The target is shikimate kinase from Bacteroidota.

Target sequence: MKTEKNIVYIVGFMGSGKSTAGKKLASSMSWSFIDLDRRIEEVARKTIPRIFSEDGEEHFRKTESEVLKSLTDNNSTIISTGGGTPCHGDNMDYMNETGITVYLKLTPEQLVKRLLNSSGERPLIKDIPDEKLPEFIEKKLALREKYYNKAEIIVDGLSLNIELLRSIIYSKSASR

Starting binder: MSEREREQEREANELVRRFLEAATKEDRAKAREIMKEMLDKIDKGEYSEEDKRYMLRIMRAVVS

No experiment stands behind what follows: the structures and the binding outcomes are all predictions.

The first round, K25R in the binder's helix 1, leaves computed binding essentially unchanged. Lysine and arginine both only graze the target's K139, so one long, positive side chain replaces another at the margin. A salt bridge appears between binder E21 and target K132 without evident benefit, and the starting design remains the running best.

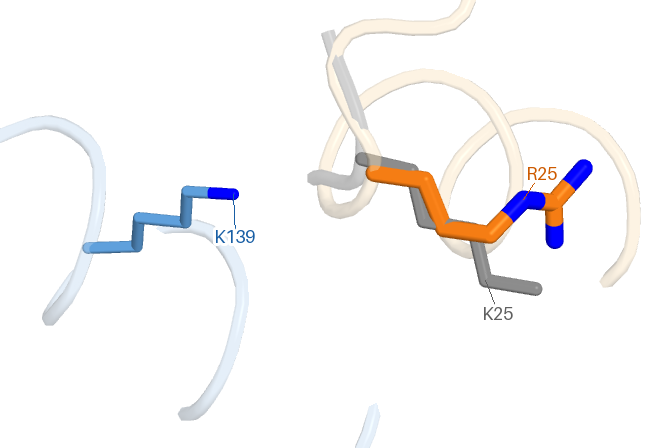
K25R beside target K139, with the old side chain in gray, the new one in orange and target residues in blue. Dashes in these pictures mark polar contacts in a single prediction; the text goes by what most predictions agree on, which may be fewer bonds.

K36L, in helix 2, is expected to reduce affinity and is dropped. Leucine rests against the target's S53 just as lysine does, so the contacts do not explain the loss. Lysine's polar tip may simply suit this spot better than a wholly hydrophobic group.

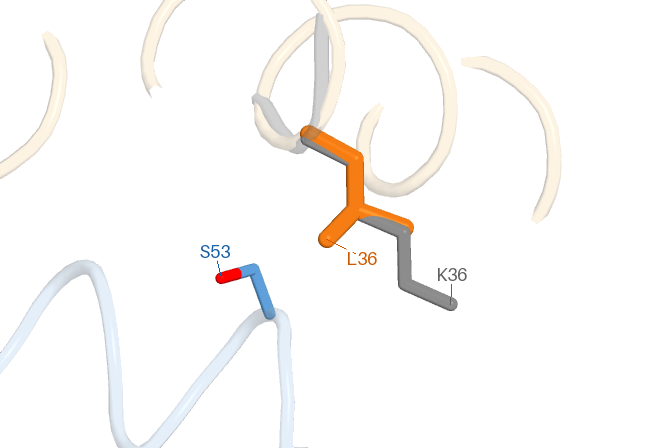
K36L with target S53.

Next, E26D in the loop after helix 1 is predicted to be tolerated. Glutamate forms a salt bridge with the target's K140, while aspartate, one carbon shorter, makes no lasting contact. The bridge seems dispensable, as solvent-exposed charge pairs often are. Like every neutral substitution here, this one is not carried forward.

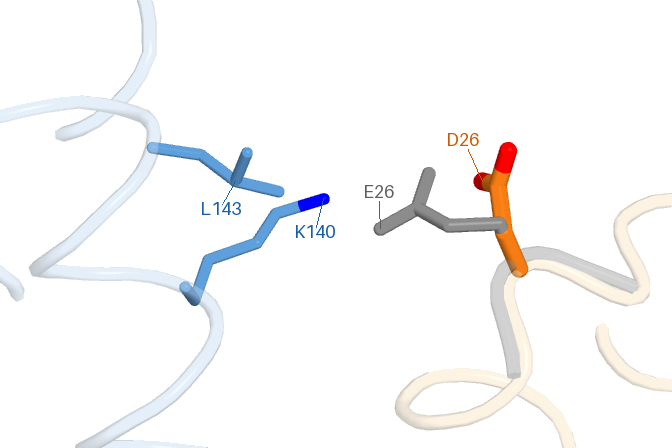
E26D with target K140 and L143.

R17V, in helix 1, is neutral by the score. Arginine only brushes the target's P129, D130 and K132, whereas valine settles against P129. Binder V16 also reaches target I128, but the added hydrophobic contact brings no predicted reward.

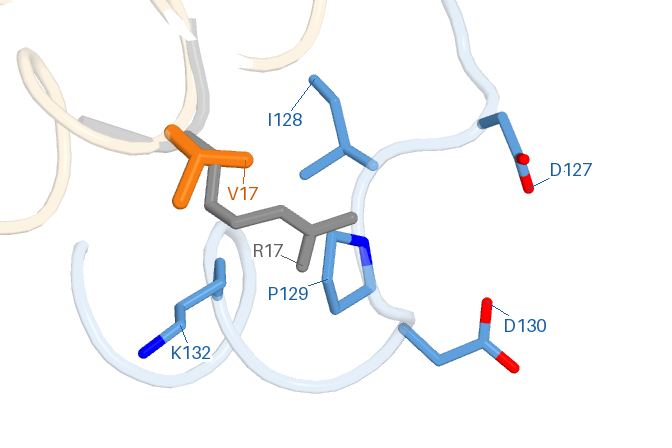
R17V with target residues D127 to D130 and K132.

At the same position, R17P also leaves computed binding level. Proline lies against the target's I128, in place of arginine's glancing contacts. Because proline lacks a backbone NH and usually strains a helix, the tolerance is notable, though it may partly reflect how forgiving the model is.

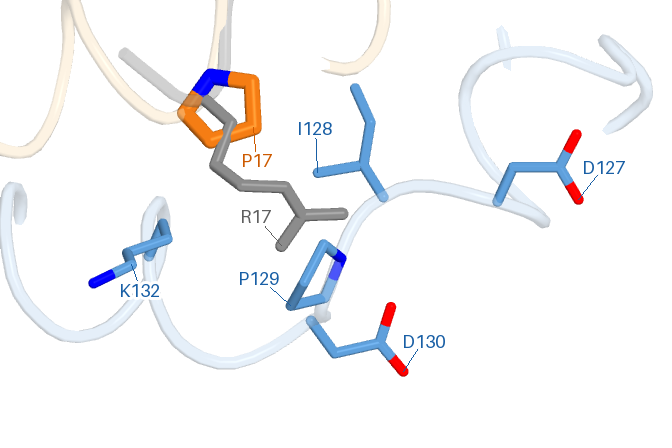
R17P with target residues D127 to D130 and K132.

R60Y, in helix 3, is expected to enhance affinity. Arginine touches the target's M14 and forms a salt bridge with its E41. Tyrosine keeps E41 as a partner, now through a hydrogen bond, and lays its ring against E41, I48 and P49. The likely advantage is that one fairly rigid side chain serves both the acidic group and the hydrophobic patch beside it. Binder L39 and D40 also gain polar contacts with target R50, and the Y60 design becomes the running best.

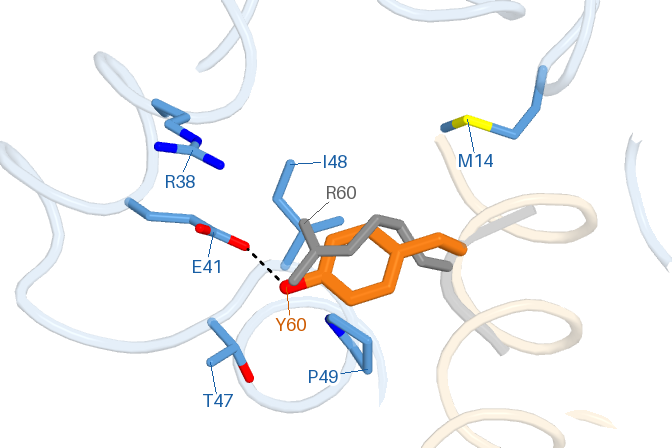
R60Y with target M14, R38, E41, T47, I48 and P49.

With M35V in helix 2, computed binding goes up. Methionine and valine touch the same target residues, P49, F52 and S53, but the surroundings shift: binder R32 now meets target F52, and binder V63 meets target I48. The smaller, less flexible valine may let the helices seat more snugly on this patch. The polar contacts just gained by binder L39 and D40 disappear, which suggests they are not essential. The running best now carries both V35 and Y60.

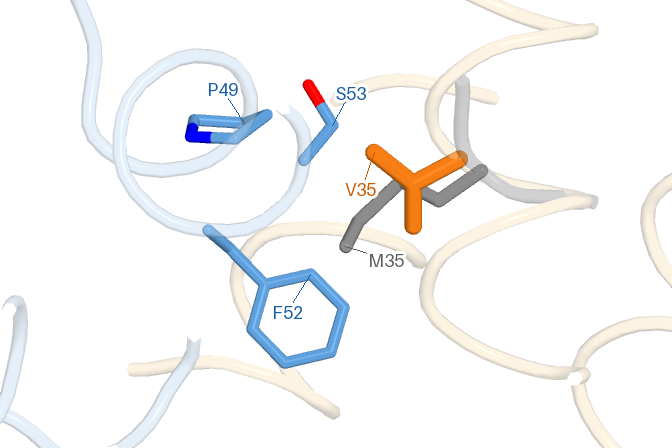
M35V with target P49, F52 and S53.

R53T, in the binder's helix 3, is computed to be neither favorable nor unfavorable. Neither side chain holds on to the target. Nearby, binder R57 loses its hydrogen bond to target S118 at no apparent cost.

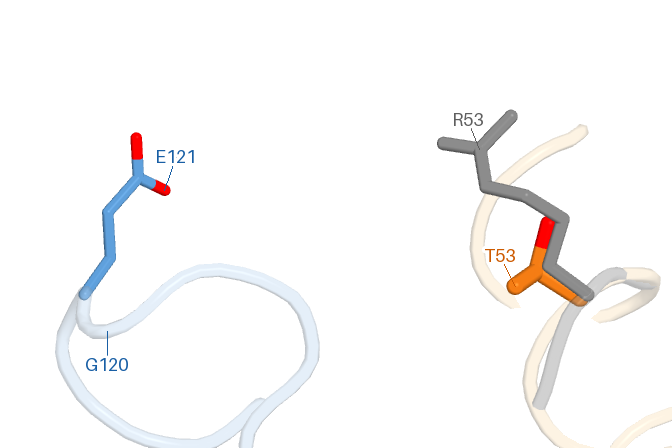
R53T near target G120 and E121.

The following round tries R17A, which is predicted to be tolerated. In the running best, arginine leans on the target's P129, and alanine does the same with only a methyl group. Together with the valine and proline results, this suggests that the position needs neither length nor charge.

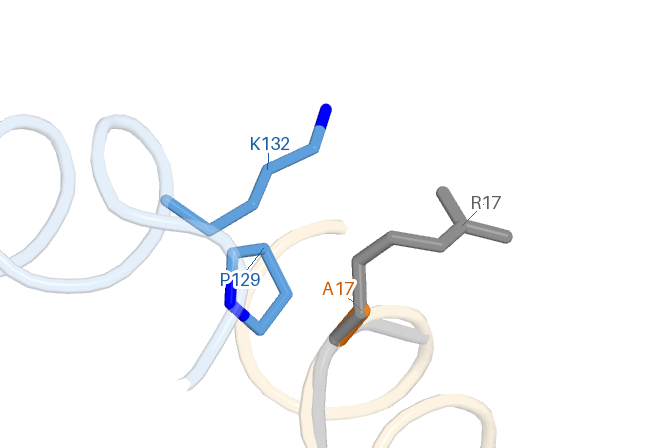
R17A with target P129 and K132.

R28T, in helix 2, has no clear effect on expected affinity. Arginine's salt bridge to the target's E57 gives way to a contact between threonine and the target's F52. Binder A31 also reaches that ring, and binder R32 hydrogen-bonds to the F52 backbone. The gains may offset the lost bridge, or neither may count for much.

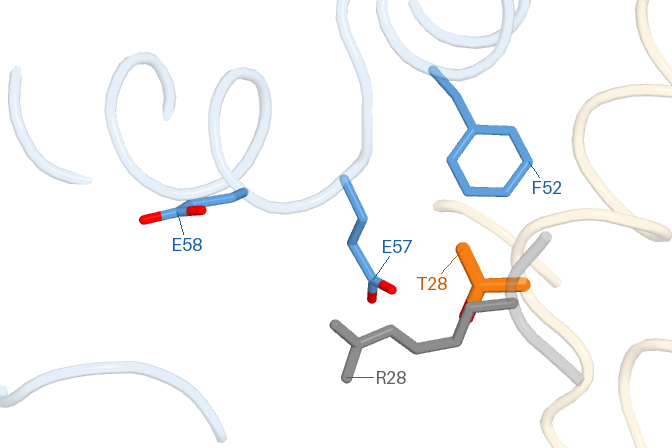
R28T with target F52, E57 and E58.

With E50F in helix 3, computed binding holds steady. Glutamate only skims the target's R122, while phenylalanine rests on its L124, and binder Y54 picks up target I125. Binder R57 also trades its hydrogen bond to target S118 for one to the backbone of R114. More hydrophobic contact with this target loop is evidently not enough to help.

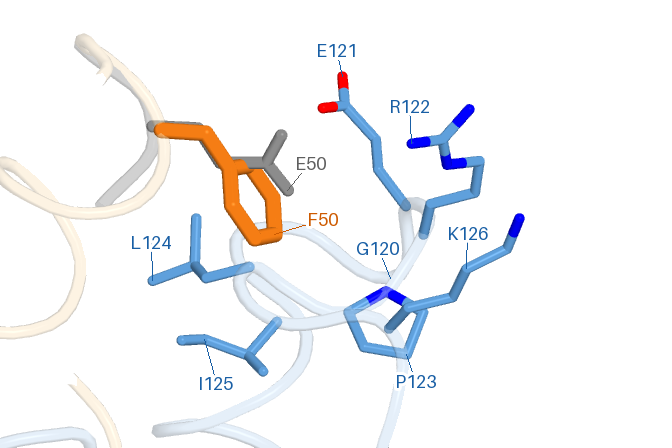
E50F with the target segment from G120 to K126.

S64A, at the binder's C-terminus, is predicted to be tolerated. Removing the hydroxyl costs a hydrogen bond to the target's D37, and alanine takes over from binder V63 in touching target I48. The backbone hydrogen bonds to target R61 and G84 survive, so the main chain probably does much of this residue's work.

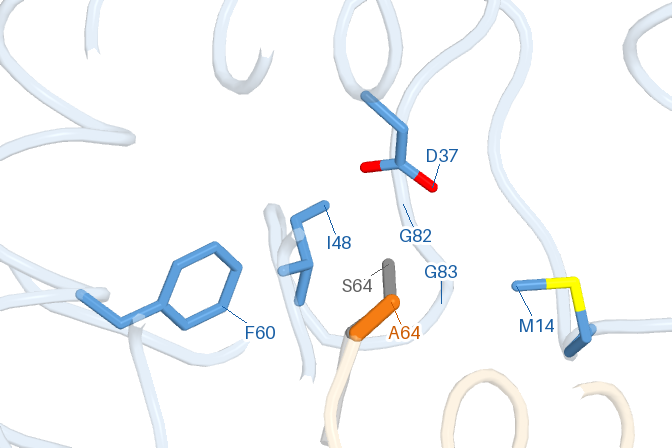
S64A with target M14, D37, I48, F60, G82 and G83.

N13H, in helix 1, is on a par with the running best by the score. Asparagine has only a glancing contact with the target's I128, and histidine finds no stable partner. Little is given up and nothing is added.

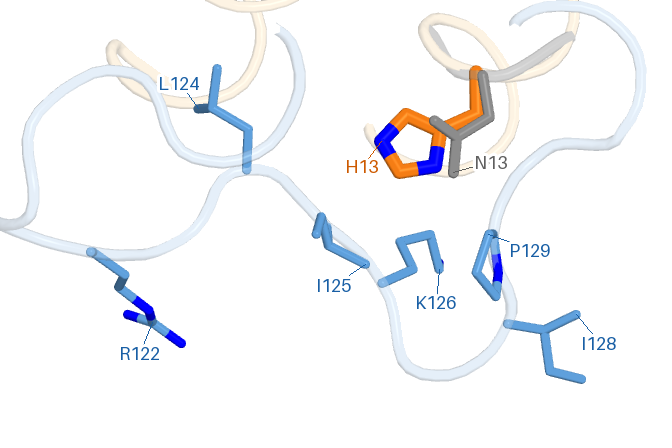
N13H with target R122, L124, I125, K126, I128 and P129.

A61E, in helix 3, is predicted to be damaging and is discarded. Both side chains touch the target's M14, but glutamate brings bulk and charge against a hydrophobic neighbor without finding a salt bridge. Binder S64 loses its hydrogen bond to target D37, and binder T24 loses its backbone hydrogen bond to target K139, hinting that the binder shifts to make room. Since S64A gives up the D37 bond harmlessly, that loss alone is an unlikely cause.

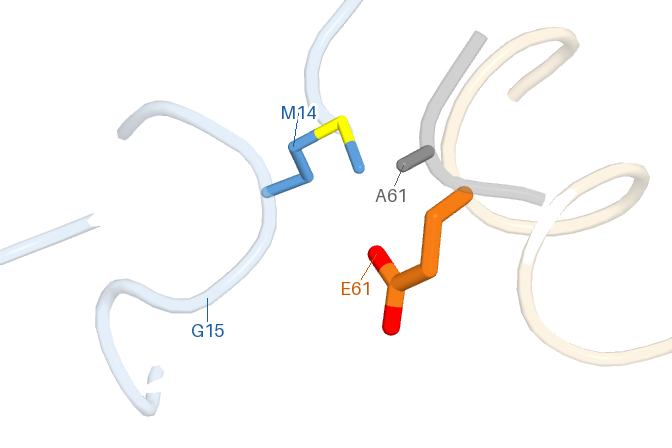
A61E with target M14 and G15.

R53N leaves expected affinity about where it is. Asparagine, like arginine, makes no persistent contact with the target. A hydrogen bond forms elsewhere, from binder N13 to the backbone of target D127, with no evident payoff.

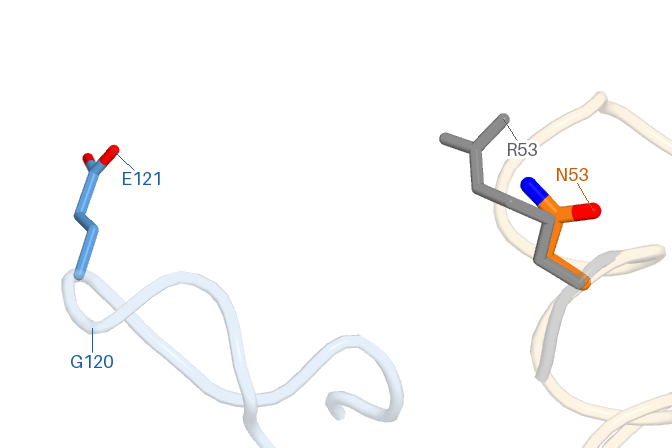
R53N near target G120 and E121.

R53S is likewise computed to be neutral. Serine does not engage the target either. Arginine, threonine, asparagine and serine thus appear interchangeable here, as would be expected of a position outside the working interface.

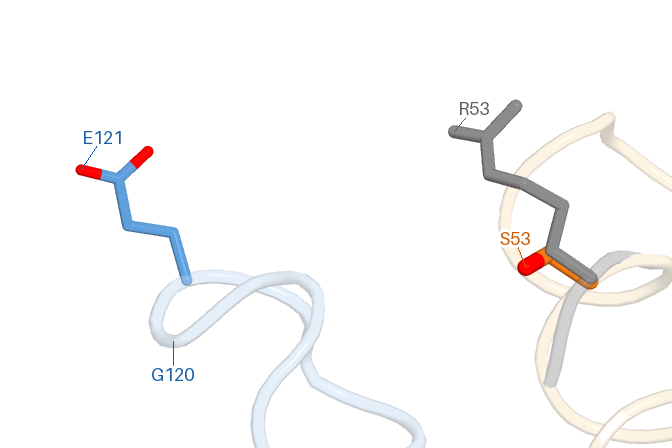
R53S near target G120 and E121.

The best design overall is the starting binder with M35V and R60Y. It is far superior to the start by the score, and its interface is predicted with confidence.

Final binder: MSEREREQEREANELVRRFLEAATKEDRAKAREIVKEMLDKIDKGEYSEEDKRYMLRIMYAVVS

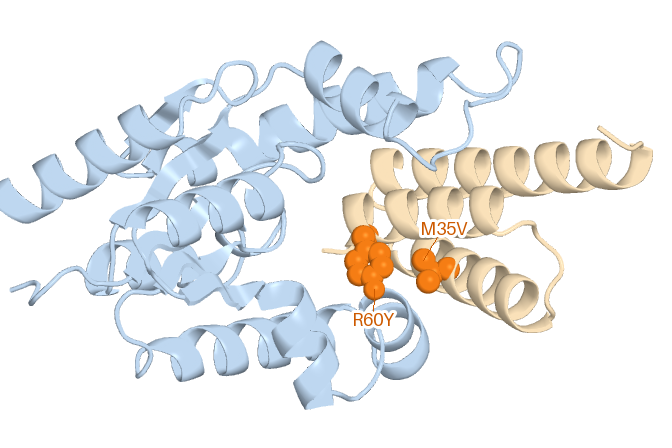
The whole final complex, with the target in pale blue, the binder in pale orange and the side chains that differ from the start as orange spheres.

The predictions favor a close fit to the target's patch of I48, P49 and F52. At binder position 35, compact hydrophobic valine is preferred to methionine. At position 60, they favor an aromatic ring with a polar tip, able to cover target I48 and P49 while hydrogen-bonding to E41. Binder L39, M59 and V63 complete this hydrophobic surface, while L20, A23 and V62 gather around target F136. The binder's C-terminal backbone bonds to target R61 and G84, and its R32 and D43 add polar links to the backbone of target S53 and E54 and to R50, respectively. These supporting side chains are never substituted, so their roles rest on the modelled structure alone.

The predictions argue against glutamate at binder position 61, where small, uncharged alanine suits target M14, and against leucine in place of K36. Binder positions 13, 17, 25, 26, 28, 50, 53 and 64 accept the substitutions tried without a computed gain. For this target, the models reward better packing around I48, P49 and F52 more than extra contacts at the edge of the interface.